# Mutating a minibinder against an oak glucan endo-1,3-beta-D-glucosidase

Target, glucan endo-1,3-beta-D-glucosidase from Quercus (possibly a single domain): MKNIQTAVYNASLGKKIKVSTPINQAAFAEFYPPSKGSFTSEYQLCLDPIIGFLVTYKYPLLVNMYPYLSYIGDTKDIRLEYALFTSPSIIVQDGELGYQNIFYAILDAFYSALEKANGGSLKIVVSETGWPSEGGRATIFEYASLYNKNLIKHVQKGTPKKPNGPIET

Starting minibinder, 83 residues: SNMSPAERADYDRAFANARRKMSKYSNRLLESLADGSLDLLLRTFDAMMGEAQSPRARRMVQMMRDIFAATLEQVVREAARRQ

The two are predicted to dock like this:
């Protein structure tokens, strides 16, 4: 491999181009239940060459995930306790897999979508997640604090589909 | 997903055209990632943007550019870590 790190940082990705992954929940054509996870045709068109590259060179896929957006998008079917990691019981049953929080469900939906896109060997890094502390519905400091506290605990484990954690964030 | 037949036909034509263009450039894009060539990446997206004839096509090229740029940064960071 060439001396890539010096060329990229000197030539301006680190200085002039703001770089963050645009891969997020909008990529899904389906995400419920998690085993039906799949990308839209438009996202998969862009991702196919990248997935092949990441598999070949053993890089993870970076995604942004926001259970808050799932909750706000469907408050009649998505309970707050599912989004804040406080459900005492399984909320979604997906064959033999049970989901008590939506963070694990979204992550496993990404894994299911990757399997369908020939990226089943890829690991996922959650590069952005959070809960807003103000400015919208259900955006109080107490909920943001609870989300972050419970997230820290839950990333020490795996998901139902990928039980050998931890989840890298 | 509740498209009229005419809207569906227009969508299918636009998608087929986008797939052909992605095929045309995908080898250059993969080469830019494998070599760590920012110059090749930027020249490839300049060409793709020059062929984008609609606001939707320009947004799609921008999405691809953002994804590939993030991947290139990831490659550089991982190469440094592996040393």
């Amino acid at each position: 491999m060439k001396n890539i790190q010096t060329a990229v940082y000197n030539a301006s990705l680190g200085k002039k181009i703001k770089v963050s992954t645009p891969i997020n929940q909008a990529a899904f054509a389906e995400f419920y239940p998690p085993s039906k996870g799949s990308f839209t045709s438009e996202y998969q068109l862009c991702l196919d060459p990248i997935i092949g590259f990441l598999v070949t060179y053993k890089y993870p896929l970076l995604v942004n995930m926001y259970p808050y957006l799932s909750y706000i998008g469907d408050t009649k079917d998505i309970r707050l306790e599912y989004a804040l990691f406080t459900s005492p019981s399984i909320i979604v049953q997906d064959g033999e897999l049970g989901y008590q929080n939506i963070f694990y469900a979204i992550l496993d939906a990404f894994y299911s979508a990757l399997e369908k896109a020939n990226g089943g060997s890829l690991k996922i890094v959650v590069s952005e997640t959070g809960w807003p502390s103000e400015g919208g519905r259900a955006t109080i400091f107490e909920y943001a604090s609870l989300y972050n506290k419970n997230l820290i605990k839950h990333v020490q484990k795996g998901t139902p589909k990928k039980p050998n954690g931890p989840i890298e964030t | 997903s509740n498209m009229s037949p005419a809207e569906r036909a227009d969508y299918d034509r636009a998608f087929a055209n986008a797939r052909r263009k992605m095929s045309k450039y995908s080898n250059r894009l993969l080469e830019s990632l494998a070599d760590g060539s920012l110059d090749l990446l930027l020249r490839t997206f300049d060409a793709m943007m020059g062929e984008a004839q609609s606001p939707r096509a320009r947004r799609m090229v921008q999405m691809m550019r953002d994804i590939f740029a993030a991947t290139l940064e990831q490659v550089v960071r991982e190469a440094a870590r592996r040393q």

The target site comprised a largely hydrophobic helical stretch, Ser41 to Tyr57, along with the Val19–Ile23 and Lys58–Pro60 loops and the strand residue Leu62. The binder faced it mainly with helices 1 and 3. All structures and binding changes here were computed, and none was checked by measurement.

Each mutant was compared with the parent sequence, meaning the best design up to that point. Residues below belong to the binder unless assigned to the target.

## Y11F + A34T + Q74T

Predicted affinity fell sharply with Y11F + A34T + Q74T. Tyr11 had rested against target Glu42, Ala34 had grazed target Phe53 and Tyr57, and Gln74 had hydrogen-bonded to the backbone of target Pro60. Threonine may have been too short to keep that bond, but the mutant could not be placed reliably.

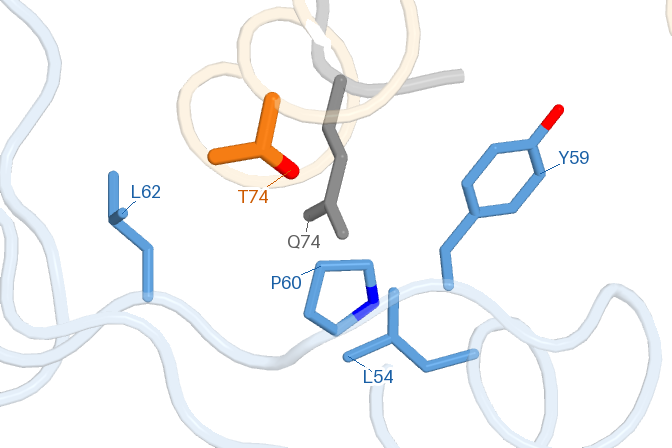
Q74T near target Leu54, Tyr59, Pro60 and Leu62, with the old side chain gray, the new one orange and target residues blue. Only one of the repeated predictions is pictured each time, with dashes for its possible hydrogen bonds; a bond that most other predictions lack is treated as absent in the text.

## A70G + T71A

A70G + T71A brought a large predicted loss. These helix 3 residues had lain against target Thr21 and Phe53, respectively. No dependable complex emerged, though trimming both side chains plausibly reduced packing, and glycine tends to loosen a helix.

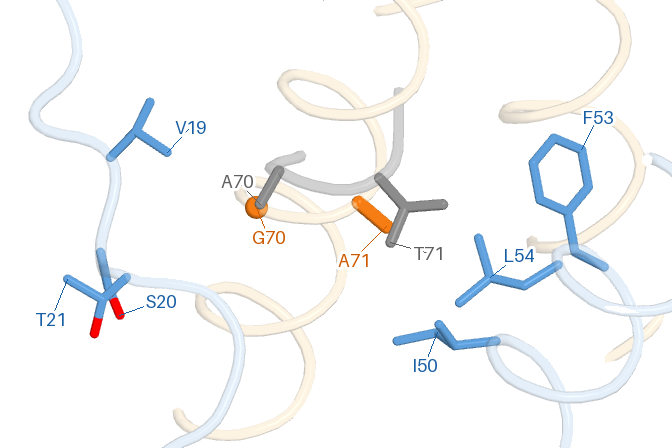
A70G + T71A beside target Val19, Ser20, Thr21, Ile50 and Phe53.

## M22L + F68R + V76T

Predicted binding was much weaker for M22L + F68R + V76T. Met22 had covered target Leu45 and Pro49, Phe68 target Ile50, and Val76 target Ile4, Gln5 and Val8. Putting charged arginine against a nonpolar surface was a likely liability, although the mutant's position was too uncertain to confirm this.

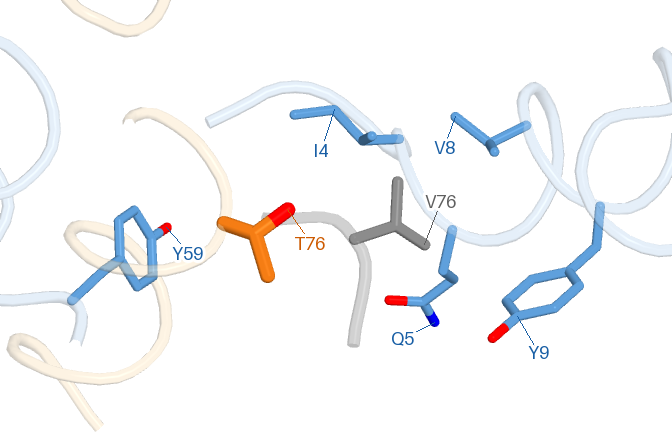
V76T, overlaid on the parent's pose, with target Ile4, Gln5 and Val8.

## R56K + E73Q + R77E

The predicted effect of R56K + E73Q + R77E was strongly negative, leaving no credible binding arrangement. Arg56 had only brushed target Glu42, Glu73 had skimmed target Val19, and Arg77 had lacked a steady partner. Such sparse contacts did not explain the loss.

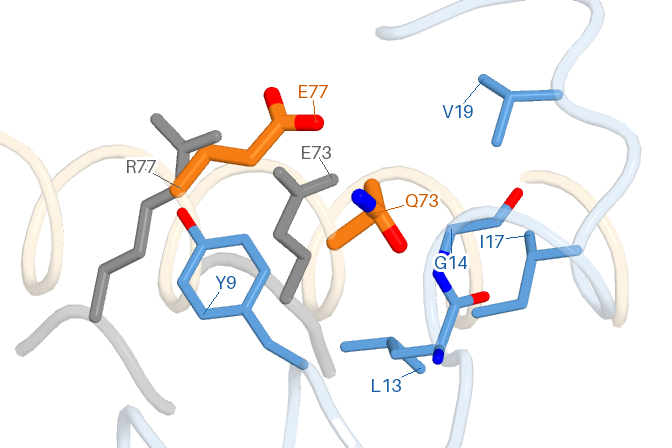
E73Q + R77E near target Tyr9, Leu13, Ile17 and Val19.

## S32A + G36V

With S32A + G36V, predicted affinity dropped steeply. Ser32 had made no lasting target contact, and Gly36 had just reached target Ile4 and Val8. The mutant's placement was unresolved, but Gly36 sat in a loop, where branched valine may have resisted a bend that glycine allowed.

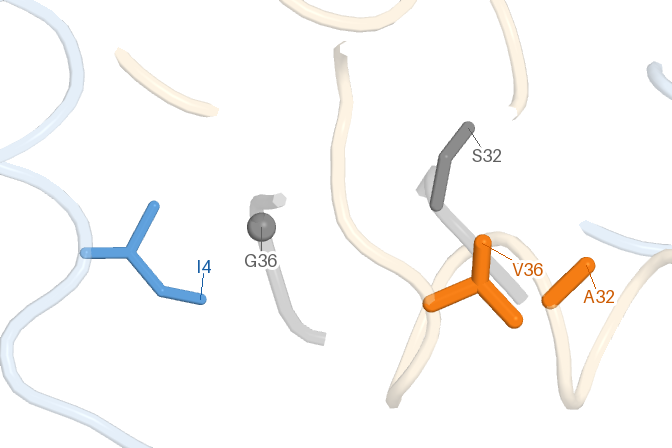
S32A + G36V, superimposed on the parent's pose, near target Ile4.

## A18E + M22A + R77Y

A18E + M22A + R77Y gave a predicted loss. Glu18, like alanine, only grazed target Leu45. Shortening Met22 gave up contact with target Pro49 and most of that with target Leu45, while Tyr77 newly met target Val19. The hydrophobic cover lost from helix 1 may have outweighed that addition.

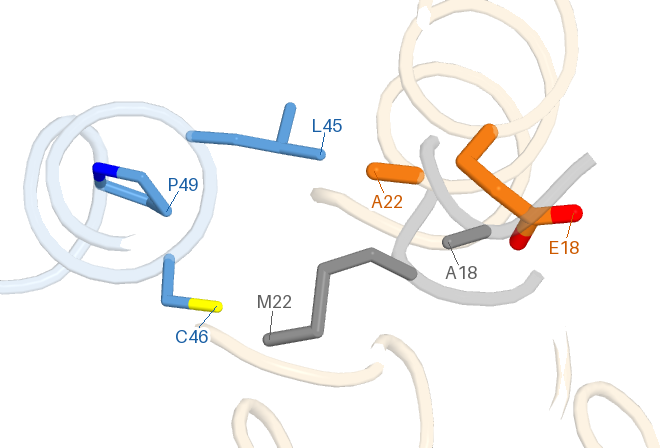
A18E + M22A facing target Leu45, Cys46 and Pro49.

## D35W + A80Q

Predicted binding weakened greatly with D35W + A80Q. Asp35 had lain at the fringe of target Ile4, and Ala80 against target Gln5. Both replacements were larger and might have crowded this edge, but there was no trustworthy complex in which to check.

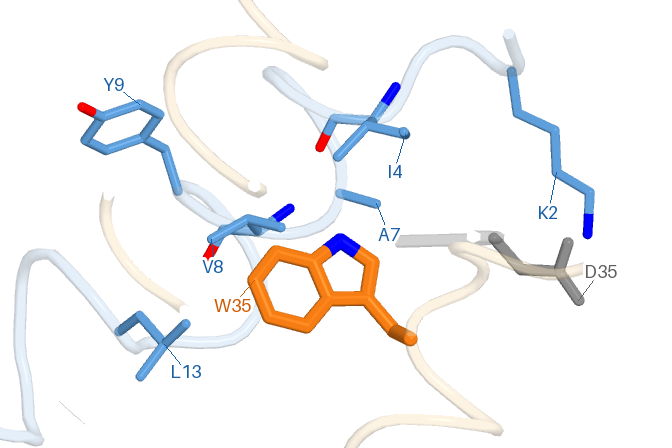
D35W, placed on the parent's pose, near target Lys2, Ile4 and Val8.

## A18F + R56N + E73R

A large predicted loss followed A18F + R56N + E73R. Positions 18 and 56 lost their faint contacts with target Leu45 and Glu42, while Arg73 settled more fully against target Val19. The binder shifted: Phe15 left target Ser41 and Leu45 for Pro49, Arg19 left target Leu45, and Phe68 reached target Phe53. Uncovering target Leu45 was a plausible cost. The starting design was still the parent sequence.

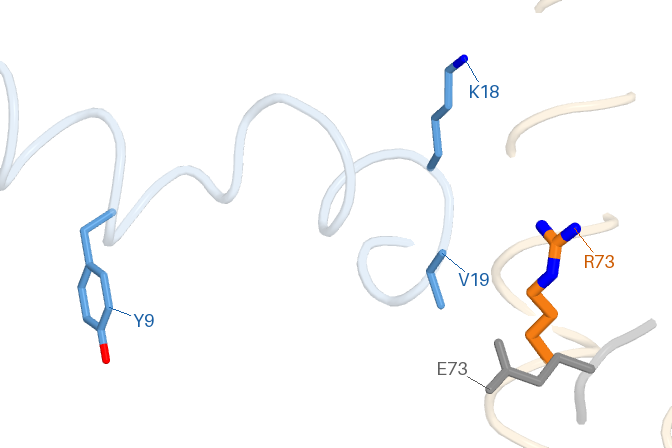
E73R beside target Tyr9, Lys18 and Val19.

## D66E + E73R

Predicted affinity rose with D66E + E73R, which became the parent sequence. Glu66 lost aspartate's contact with target Pro22, and position 73 traded a light touch on target Val19 for one on Ile17. Elsewhere, Glu78 gained target Pro60, while Ile67 and Val76 lost target Ile50 and Val8. These contacts did not readily explain the gain. Since E73R had also appeared in the preceding mutant, its effect could not be judged apart from its companions.

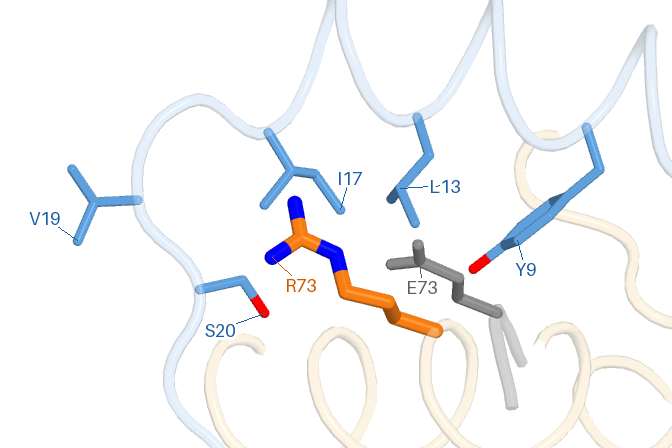
E73R near target Leu13, Ile17, Val19 and Ser20.

## L38F + M64G + E66K

For L38F + M64G + E66K, the predicted effect was heavily negative. Leu38 on helix 2 had nestled among target Tyr9, Leu13 and Ile17, Met64 had covered target Cys46, and Glu66 had no regular partner. Removing the side chain at 64 could have left a cavity, though no reliable model separated this from the other mutations.

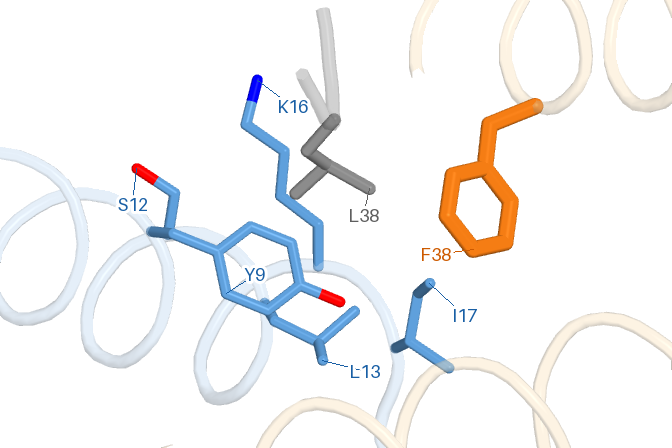
L38F, overlaid on the parent's pose, among target Tyr9, Leu13 and Ile17.

## R19M + V76L

R19M + V76L lowered predicted affinity substantially. Arg19 had leaned on target Leu45, and Val76 by then only skirted target Thr6 and Asn10. Both replacements could in principle make nonpolar contacts, yet the mutant found no convincing position, and the cause remained unclear.

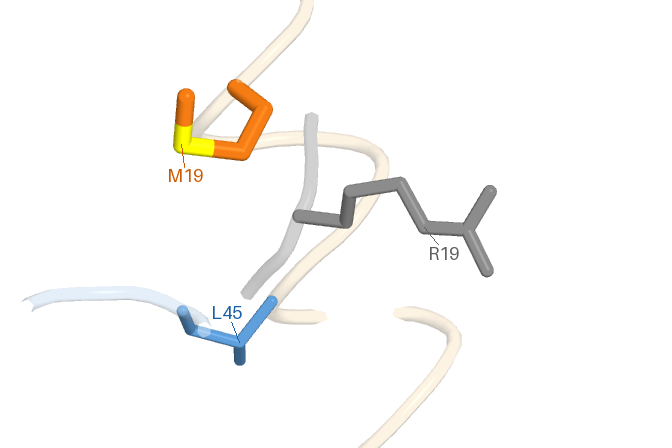
R19M, superimposed on the parent's pose, beside target Leu45.

## F68W

Predicted binding was stronger with F68W, and the mutation was carried forward. Phenylalanine had contacted target Ile50. Tryptophan kept that contact, extended over target Pro49 and hydrogen-bonded to the backbone of target Cys46, although Met22 lost its own contact with that cysteine.

As a lone mutation, F68W could take the credit. The indole probably suited this spot because it combined a broad nonpolar face with an NH donor, which phenylalanine lacks.

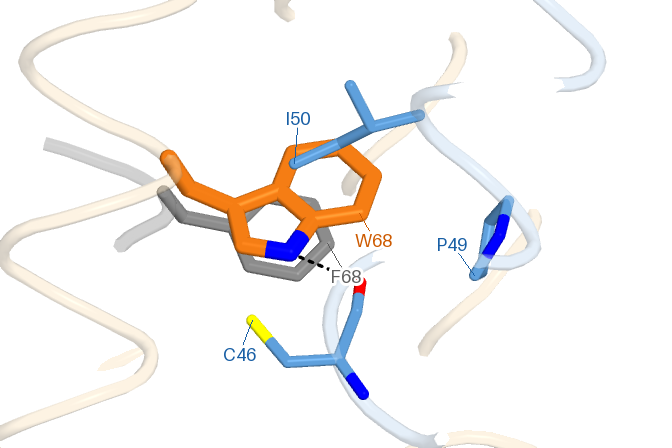
F68W against target Cys46, Pro49 and Ile50.

## A34E + G36K

A34E + G36K produced a severe predicted loss. Ala34 had been just within reach of target Phe53, while Gly36 had no consistent partner. With the mutant's placement uncertain, an acid beside an aromatic ring and a second replacement of the loop glycine were only possible causes.

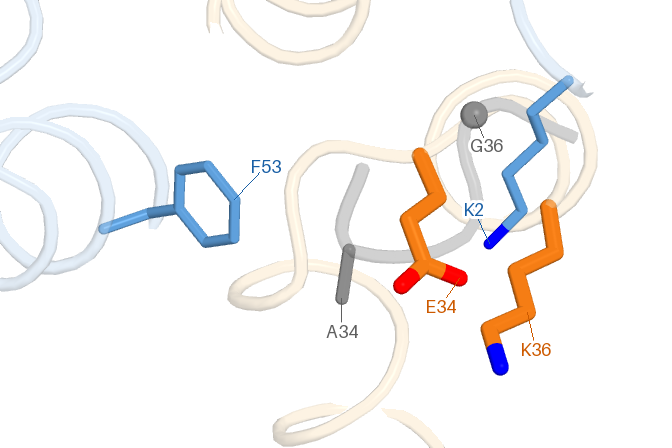
A34E + G36K, laid onto the parent's pose, near target Lys2 and Phe53.

## A34R + M64F + Q74N

A34R + M64F + Q74N yielded a predicted gain and became the parent sequence. Arg34 lay against target Phe53, which alanine had scarcely reached. Phe64 retained methionine's contact with target Cys46 and added Leu45. Asn74 stayed against target Leu62 and made a hydrogen bond to the backbone of target Pro60, which Gln74 had no longer been making.

Elsewhere, Glu66 gained contact with target Val19 and a backbone-to-backbone hydrogen bond with target Thr21, while Met22 lost target Pro49. Fuller cover of the hydrophobic helix and the added bonds probably helped, but no mutation was tested alone.

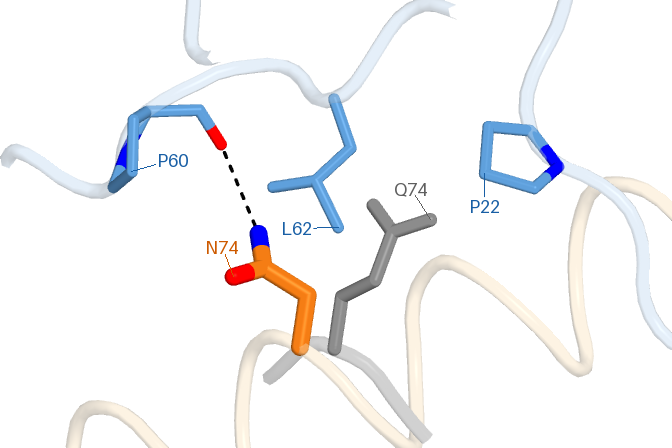
Q74N beside target Pro22, Pro60 and Leu62.

## E66N

Predicted affinity was essentially unchanged by E66N, so Glu66 stayed. Asparagine preserved both the contact with target Val19 and the bond to target Thr21. That bond joined two backbones, which may explain why the side-chain charge was dispensable here.

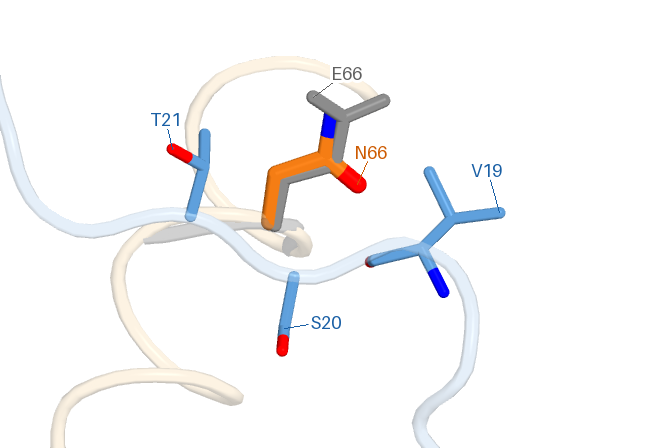
E66N, with the parent laid onto the mutant's pose, beside target Val19, Ser20 and Thr21.

## F64G + A70K

The predicted effect of F64G + A70K was negative. Gly64 lost target Leu45 and hardly reached Cys46. Ala70 had fitted against target Ser20, Thr21 and Pro22, whereas lysine kept only Pro22. Glu66 also lost both its interactions, and Phe15 left target Glu42. The mutant may have opened a gap at the helix while crowding the loop.

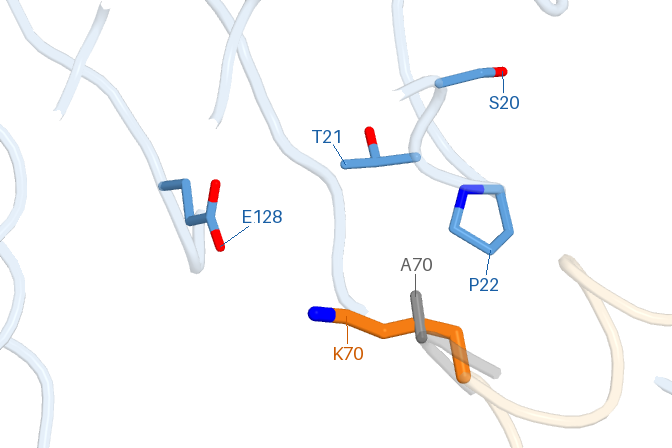
A70K near target Ser20, Thr21, Pro22 and Glu128.

## L33I + D46E

Predicted binding was far weaker with L33I + D46E. Ile33 kept leucine's contact with target Phe53 and added Ile4, while position 46 stayed clear of the target. The binder nevertheless moved. Leu30, Arg34 and Phe64 lost target Pro49, Phe53 and Leu45, respectively, as Met22, Ser26 and Phe45 picked up target Cys46, Pro49 and Ile17. Isoleucine's branching close to the backbone may have disturbed the seating of helix 1.

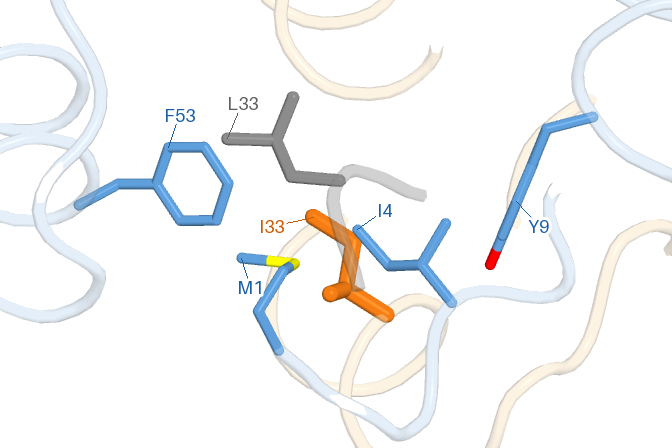
L33I, with the parent laid onto the mutant's pose, near target Ile4 and Phe53.

## R34Y + F64A + R82H

Predicted affinity fell a long way for R34Y + F64A + R82H. Arg34 had met target Phe53, and Phe64 target Leu45 and Cys46. Arg82 had rested on target Tyr59 while hydrogen-bonding to the backbones of target Tyr57 and Lys58. Alanine and histidine probably lacked the reach for these roles, though no reliable complex was obtained.

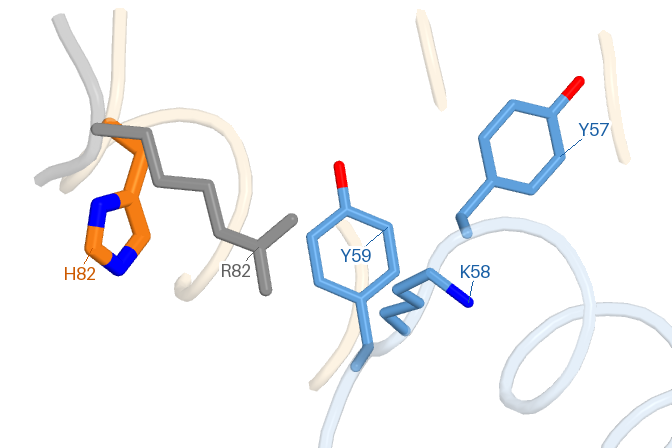
R82H, overlaid on the parent's pose, beside target Tyr57, Lys58 and Tyr59.

## The resulting design

The best design carried A34R + M64F + D66E + F68W + E73R + Q74N. Its predicted binding was much stronger than the starting design's, and its interface was modelled with confidence.

Final sequence: SNMSPAERADYDRAFANARRKMSKYSNRLLESLRDGSLDLLLRTFDAMMGEAQSPRARRMVQMFREIWAATLRNVVREAARRQ

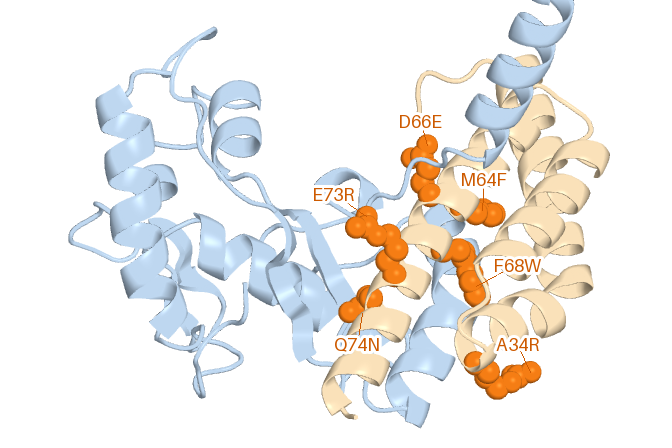
The whole final complex, with the target pale blue, the binder pale orange and side chains that differ from the start as orange spheres.

## What the predictions favored

The predictions favored generous nonpolar cover of the target's helical stretch. The clearest case was Trp68, spanning target Pro49 and Ile50 while bonding to the Cys46 backbone. Phe15, Met22, Phe64 and the long side chain of Arg19 covered target Leu45, and Ile67 met target Tyr43 and Cys46. Leu30, Leu33, Arg34 and Val75 surrounded target Phe53.

Around that core, the preferred design used hydrogen-bonding side chains of suitable reach: Tyr11 to target Glu42, Arg73 to target Ser20, Asn74 to the target Pro60 backbone, and Arg82 to the target Tyr57 and Lys58 backbones. Small Ala70 fitted the target's Ser20–Pro22 loop, and position 66 accepted glutamate or asparagine about equally.

The predictions disfavored mutants that cut position 22 or 64 down to alanine or glycine, put arginine at 68, or replaced Gly36 or Ala70, as well as those that shifted the binder and lost packing on target Leu45. Each of these carried several mutations, so the warnings about individual positions remained inferences.